Target, a TfoX N-terminal domain-containing protein from Micrococcales (possibly one domain of it): MDAAGEELADRVRALLTFGGDVEEKRMFGTRAFLVDGHILVGARSGGVLLVRVQEENGAALVTRPGVATAVMGPRTMGTGWLDVSPSATADDEALAFWLDVAREDASGLH

Starting minibinder, 71 residues: SEERLVRAYEEIFEGLADVFREEIRRFGVRRFTDEDKRRFLREVAANPERNENFPTFLRAFRRFLRRKAEQ

Backbone model:
Amino acid sequence: MDAAGEELADRVRALLTFGGDVEEKRMFGTRAFLVDGHILVGARSGGVLLVRVQEENGAALVTRPGVATAVMGPRTMGTGWLDVSPSATADDEALAFWLDVAREDASGLH
Amino acid sequence: SEERLVRAYEEIFEGLADVFREEIRRFGVRRFTDEDKRRFLREVAANPERNENFPTFLRAFRRFLRRKAEQ
Repeated sequence: MDAAGEELADRVRALLTFGGDVEEKRMFGTRAFLVDGHILVGARSGGVLLVRVQEENGAALVTRPGVATAVMGPRTMGTGWLDVSPSATADDEALAFWLDVAREDASGLH
Repeated sequence: SEERLVRAYEEIFEGLADVFREEIRRFGVRRFTDEDKRRFLREVAANPERNENFPTFLRAFRRFLRRKAEQ
């Protein structure tokens, strides 16, 4: 993973440190942040944030600037998986918004 | 834990279900059960650095299907 992705991972880690229930794993080219084995978010190359959400919520969120459905290999995923551009997470308040979205949706997904 | 990593890989696997379903058909595997899925995902989770991106993950799945088709 490139420097931008590593920097994003560091920022995510700092904002998620309070929980203690969050695990980090390298998987699928991503620094994934897991809660009870479920992907919450991930830091991807280029400083792209992968965000796991409920499909219905993702469909609403995907219309925001800098947000697209995630691409994994040759596949564009459904709206339950979002790629959020570096510009959309440029400050910590913006990044925290996306982490909160993921946390809120995680309880409904699992 | 390995169980948690398997669960995370399962989530990705299900998000790409149509891709993997087509592979199952191509390899002539008539039955692909939940047990088969979990065996595959445990193999991936045991060697995550060997399966760190989509091409290597797909190669591992094709190898698994080849073995299953021969049984």

The target site combines strand residues, including Glu23, Met27, Ile39, Arg52 and Trp81, with loops carrying Phe28, Asp36 and the stretch from Met72 to Met77. The binder lays helix 1 across this surface and approaches target Phe28 with helices 3 and 4. All structures and effects here come from computational prediction, and none is measured. Each candidate is compared with the parent sequence, meaning the best design up to that point, and every change is to the binder.

The first candidate changes glutamate 11 to aspartate in helix 1, and computed binding is essentially unchanged. The shorter acid gives up the salt bridge to target Arg52 but hydrogen-bonds to His38, while still reaching the Ile39 backbone and Trp81. That salt bridge thus appears replaceable. The parent keeps Glu11.

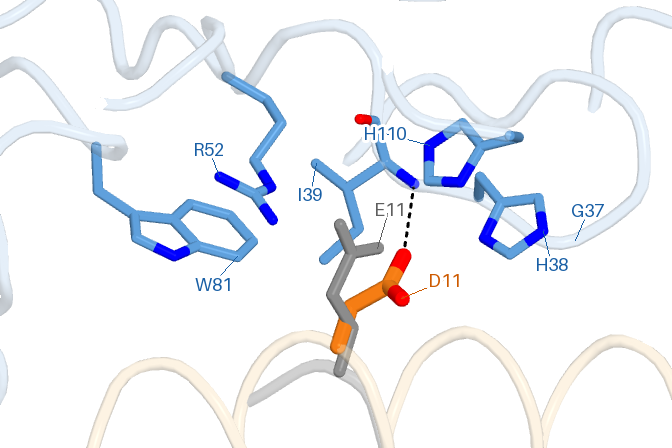
Glutamate 11 to aspartate near target His38, Ile39, Arg52 and Trp81, with the old side chain gray, the new one orange and target residues blue. Throughout, dashed lines are the polar contacts of just the one model drawn; the text counts only contacts that most of the models share.

Changing arginine 4 to threonine, arginine 7 to tyrosine and leucine 16 to valine, all in helix 1, is predicted to impair binding. No reliable pose emerges. In the parent, the arginines pair with target Glu23 and Asp36, and Leu16 rests against Arg75 and Met77. Lost charge pairing is a plausible cause, though the changes cannot be separated.

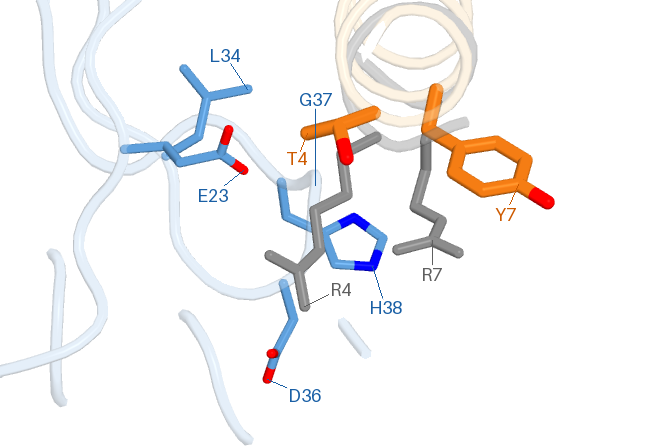
Arginine 4 to threonine and arginine 7 to tyrosine near target Glu23, Asp36 and His38.

On its own, arginine 4 to lysine is predicted to be harmless. Lysine preserves the salt bridge to target Glu23 and now merely lies against Asp36, suggesting that either long, positive side chain suits this acidic patch. Arg4 stays.

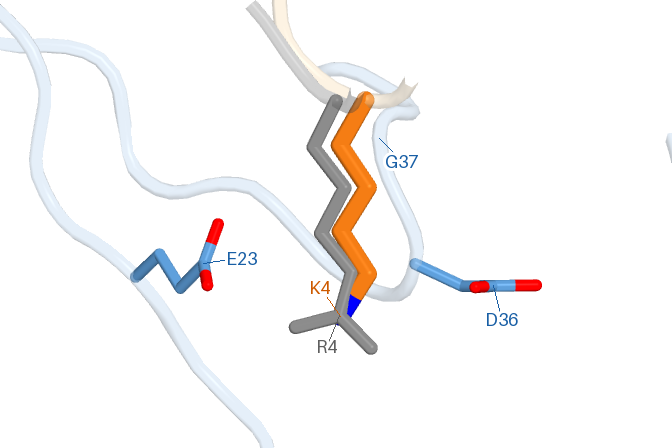
Arginine 4 to lysine beside target Glu23, Asp36 and Gly37.

With glutamate 11 changed to tyrosine, the candidate scores far below the parent and cannot be placed with confidence. A bulky, uncharged ring probably fits poorly where either acid could hydrogen-bond to the target Ile39 backbone beside Trp81.

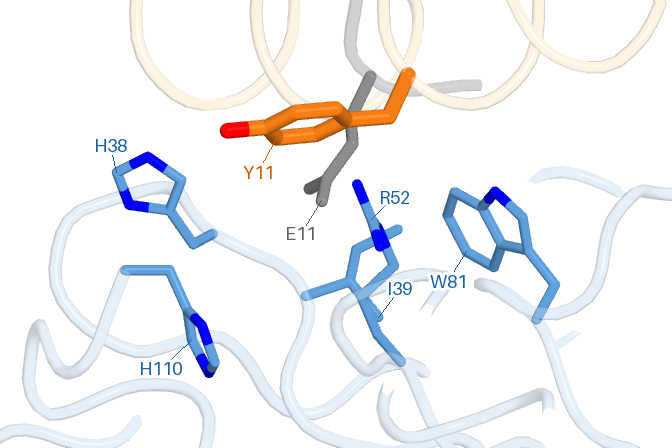
Glutamate 11 to tyrosine among target Ile39, Arg52 and Trp81.

Asparagine 51 to alanine, in helix 3, sends computed binding sharply up. Asn51 had no persistent target contact, whereas Ala51 sits against target Phe28 and forms a backbone-to-backbone hydrogen bond with it. A small, helix-favoring side chain may let the main chain settle closer to this loop. In helix 1, Glu11 also gains contact with target His110, Ile12 with Trp81 and Leu16 with Met72. This candidate becomes the parent sequence.

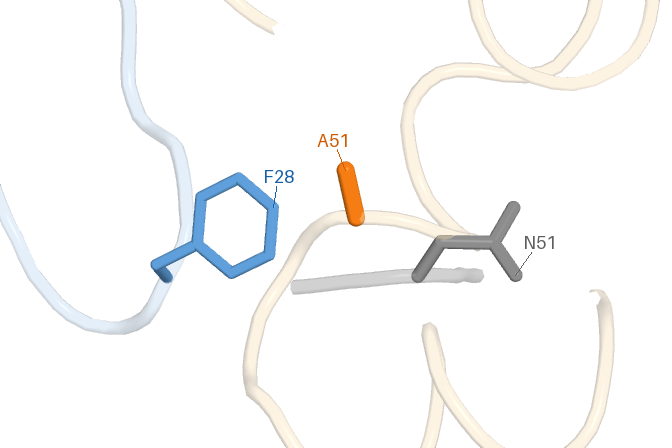
Asparagine 51 to alanine beside target Phe28.

A candidate combining arginine 4 to tryptophan, glutamate 11 to isoleucine and phenylalanine 54 to tyrosine underperforms badly in silico. Its binding mode is unresolved. It removes the charge facing target Glu23 and Asp36 and the acid that bonds to Ile39, and adds a hydroxyl to the helix 4 ring lying on Gly73 and Pro74. Any of these could contribute.

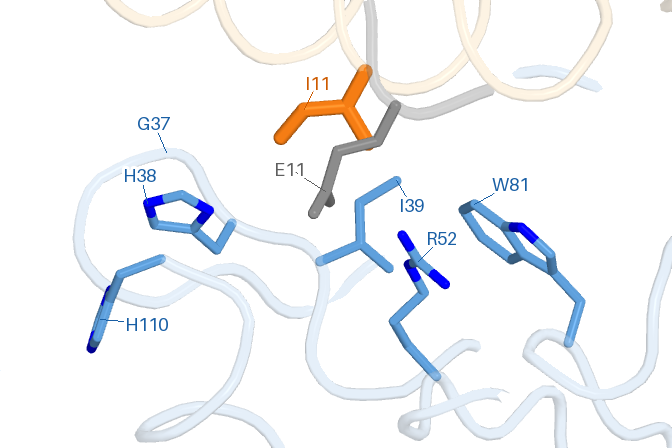
Glutamate 11 to isoleucine near target Ile39, Trp81 and His110.

Isoleucine 12 to valine, in helix 1, leaves predicted binding about level. The shorter side chain still meets target Phe28 but no longer reaches Ile39 or Trp81, so those outer contacts seem dispensable. The parent retains Ile12.

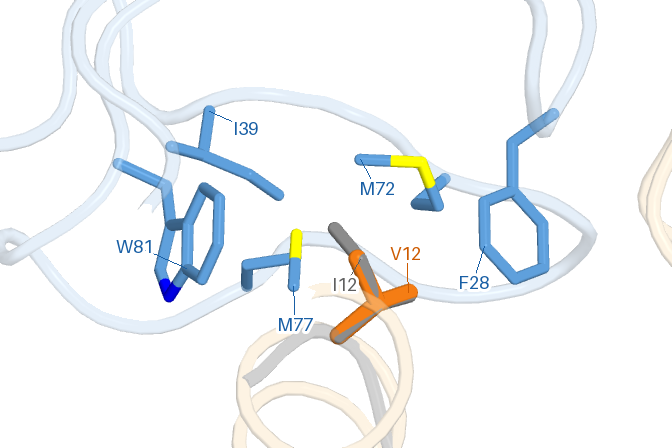
Isoleucine 12 to valine among target Phe28, Ile39 and Trp81.

When leucine 5 to isoleucine, glutamate 11 to glycine and asparagine 53 to arginine are combined, computed binding falls steeply. No dependable complex is obtained. In the parent, Leu5 leans on target Lys25 and the loop residue Asn53 only grazes Phe28 and Gly29. Glycine removes the side chain that bonds to Ile39 and may loosen helix 1, but its share of the loss is unknown.

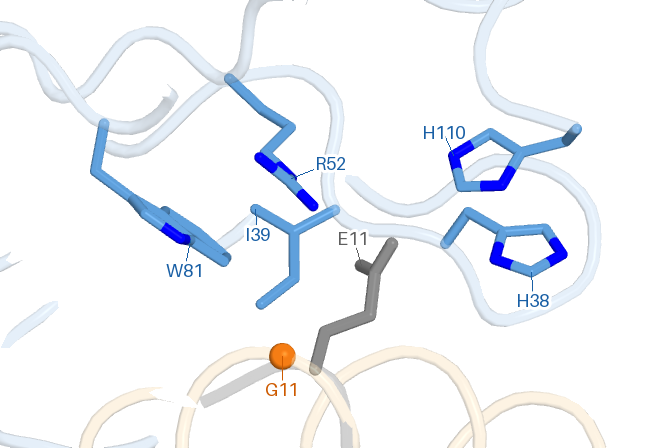
Glutamate 11 to glycine, overlaid on the parent pose, near target Ile39, Trp81 and His110.

Leucine 16 to phenylalanine is predicted to be very harmful. The ring keeps leucine's contacts with target Met72 and Met77 and adds Arg75, yet further back along the helix Ala8 loses Met27 and Ile39, and Glu11 loses its bond to His110. The extra bulk may shift helix 1 out of its seat.

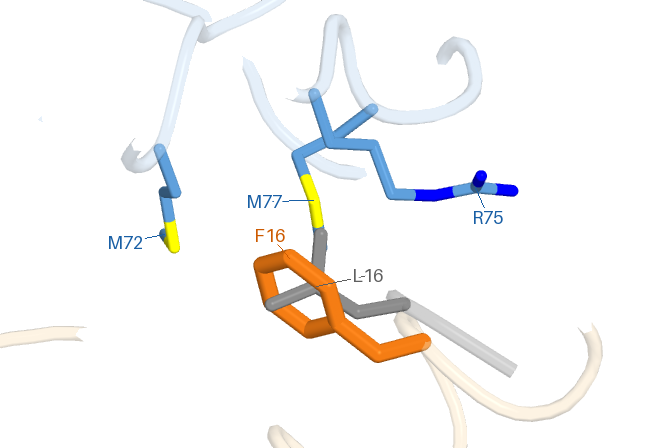
Leucine 16 to phenylalanine against target Met72, Arg75 and Met77.

Together, glutamate 11 to glutamine, alanine 51 to tryptophan and phenylalanine 57 to valine score well below the parent. Gln11 still bonds to the target Ile39 backbone and adds that of Gly37. Trp51 only brushes target Phe28, without alanine's backbone bond, and Val57 in helix 4 offers that ring a smaller partner. A poorer fit around Phe28 is one possible explanation.

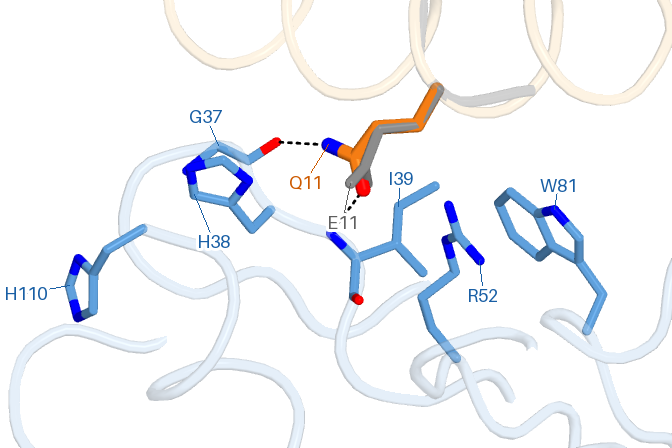
Glutamate 11 to glutamine near target Gly37, His38, Ile39 and Trp81.

The combination of leucine 16 to glutamine, valine 19 to threonine and asparagine 53 to threonine outperforms the parent in silico. Gln16 leaves target Met72, stays against Met77 and hydrogen-bonds to the Arg75 backbone. In helix 1, Thr19 turns valine's simple contact with Arg75 into a hydrogen bond and touches Pro74. Thr53, like asparagine, only skims Phe28 and Gly29, while Ile12 now reaches Met72 and Met77. Neutral polar groups appear to suit the Arg75 loop, although no single change can be credited. All three pass into the new parent sequence.

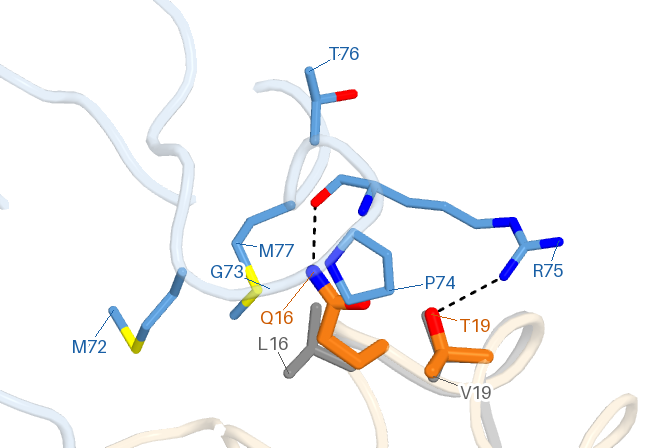
Leucine 16 to glutamine and valine 19 to threonine along target Pro74, Arg75 and Met77.

Phenylalanine 57 to asparagine is predicted to impair binding severely, leaving no trustworthy pose. The parent's ring rests against target Phe28, and a small polar amide is probably a poor substitute for that aromatic contact.

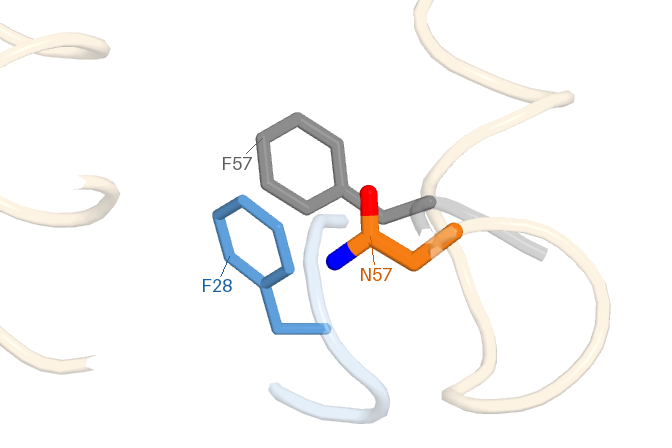
Phenylalanine 57 to asparagine, overlaid on the parent pose, beside target Phe28.

For arginine 7 to histidine, isoleucine 12 to tyrosine and glycine 15 to phenylalanine, computed binding goes far down. The placement of the binder becomes uncertain. Arg7 had paired with target Asp36, Ile12 had nestled among Phe28, Ile39, Met72, Met77 and Trp81, and Gly15 had just skirted Thr76 and Met77. Crowding beneath helix 1, lost charge or both may be responsible.

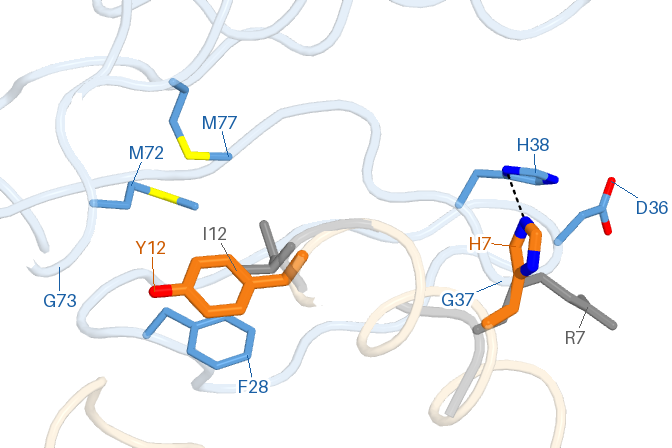
Isoleucine 12 to tyrosine and arginine 7 to histidine near target Phe28, Asp36, His38 and Met77.

Glutamate 52 to glutamine, in helix 3, strongly underperforms in silico. In the current parent, Glu52 forms a salt bridge with target Arg26 and backbone bonds with Phe28 and Gly29. Of these, glutamine keeps only the Phe28 bond, and neighboring Ala51 loses its own backbone bond. Since the side chains are similar in size, the charge probably helps hold this segment against the loop.

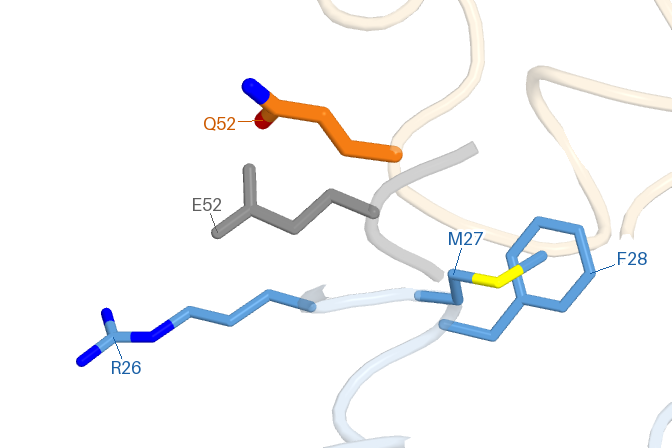
Glutamate 52 to glutamine near target Arg26, Met27 and Phe28.

Phenylalanine 57 to leucine scores far below the parent. Leucine still touches target Phe28, so the local contacts do not explain the drop. Farther away, the salt bridges from Arg4 to target Glu23 and from Arg7 to Asp36 disappear. The aromatic ring may help orient the whole binder in a way that hydrophobicity alone cannot.

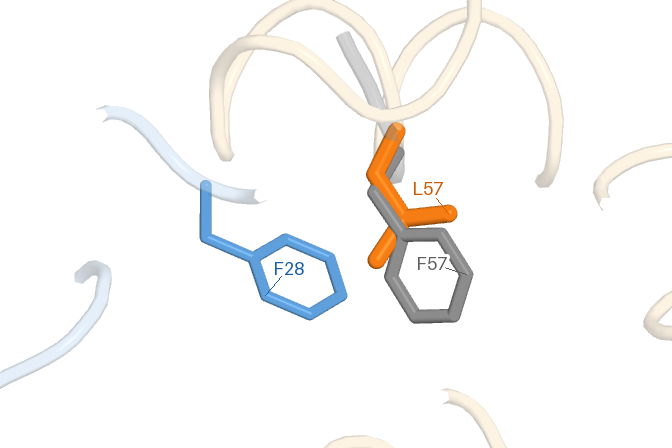
Phenylalanine 57 to leucine beside target Phe28.

Joining alanine 8 to asparagine, glutamine 16 to methionine and glutamate 22 to lysine is predicted to be highly harmful. No convincing arrangement is found. Ala8 had fitted against target Met27 and Ile39 with a backbone bond to Gly37, leaving perhaps little room for asparagine. Methionine cannot reproduce glutamine's side-chain bond to Arg75, and Glu22 had no lasting target contact. The individual effects remain unknown.

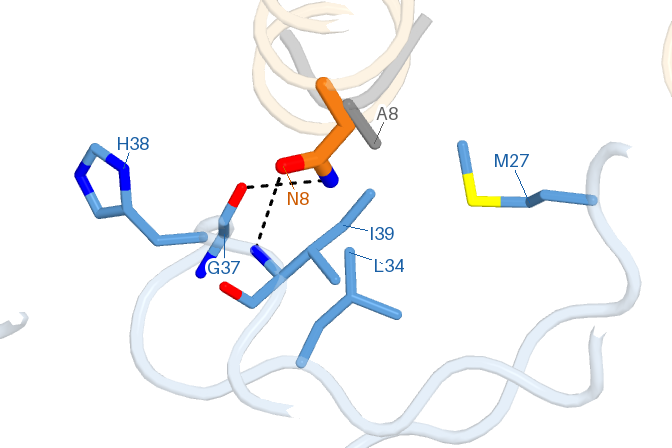
Alanine 8 to asparagine among target Met27, Gly37 and Ile39.

Glutamate 22 to aspartate, in helix 1, makes no appreciable difference to computed binding. Asp22 gains a salt bridge to target Arg75, but Thr19 loses its hydrogen bond to the same residue, so one interaction may simply replace the other. Glu22 remains.

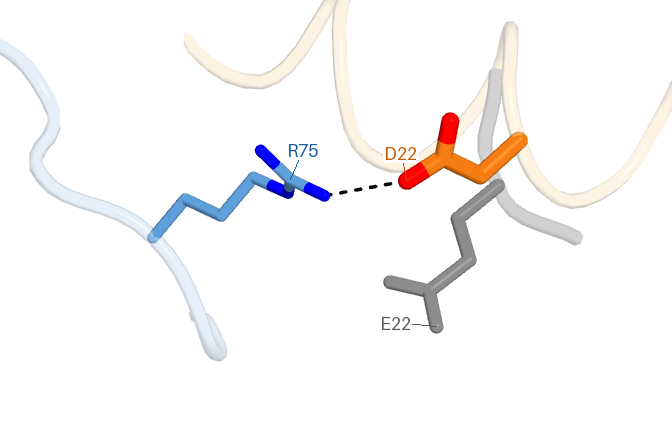
Glutamate 22 to aspartate near target Arg75.

After glutamine 16 is changed to lysine, computed binding drops markedly. Lysine bonds to the backbone of target Met72 as well as that of Arg75, but Thr19 loses Pro74 and Arg75, and Ile12 loses Met77. A positive charge beside Arg75 may disturb the loop at a cost the added bond cannot repay.

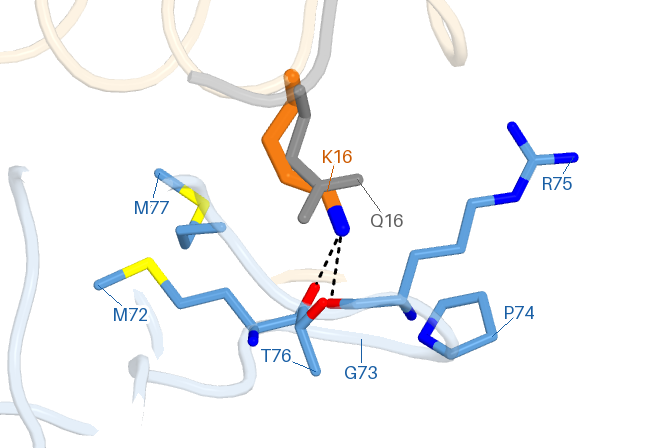
Glutamine 16 to lysine along target Met72, Pro74, Arg75 and Met77.

Glutamate 52 to phenylalanine is predicted to weaken binding greatly, and no credible pose results. Like glutamine, phenylalanine cannot form the salt bridge to target Arg26, which supports a role for the acid here.

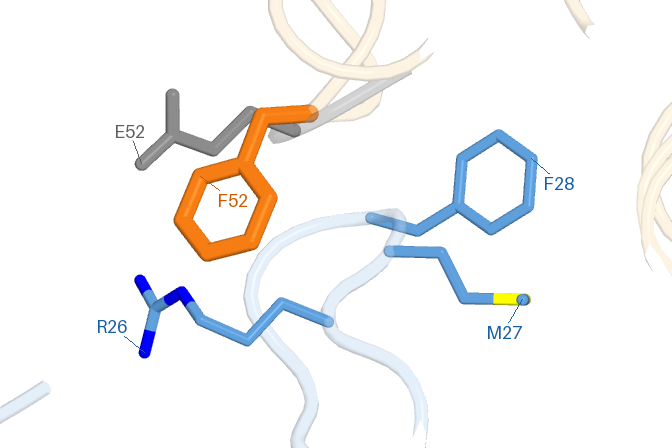
Glutamate 52 to phenylalanine, overlaid on the parent pose, near target Arg26 and Phe28.

The best design overall carries leucine 16 to glutamine, valine 19 to threonine, asparagine 51 to alanine and asparagine 53 to threonine. It scores far above the starting binder in silico, and its interface is predicted with confidence.

Final sequence: SEERLVRAYEEIFEGQADTFREEIRRFGVRRFTDEDKRRFLREVAANPERAETFPTFLRAFRRFLRRKAEQ

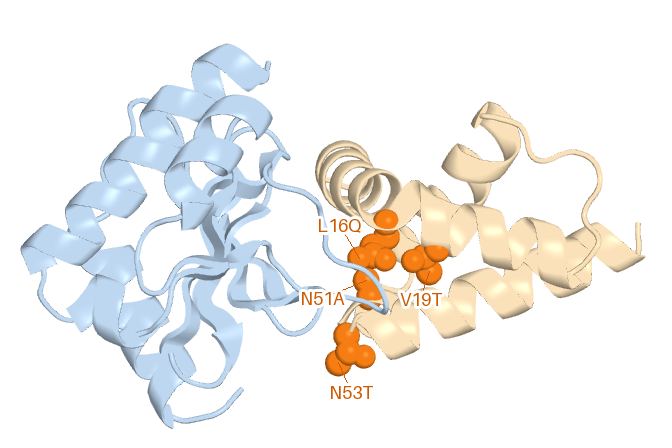
The final complex, with the target pale blue, the binder pale orange and side chains that differ from the start as orange spheres.

Against this target, the predictions favor a close fit around Phe28 and its loop, with a small alanine at binder position 51, an acid at 52 facing target Arg26, and phenylalanine at 57. Along helix 1, they favor arginine or lysine at 4, glutamate or aspartate at 11, and isoleucine or valine at 12. Neutral polar residues at 16 and 19 suit the target Arg75 loop, though they were introduced only together and with Thr53. Arg7, Ala8 and Phe54 also carry the modelled interface, but were never changed alone. The predictions disfavor an aromatic ring at 11 or 16, lysine at 16, loss of the charge at 52 and loss of the ring at 57. An added contact is expected to be of little use when it displaces existing ones.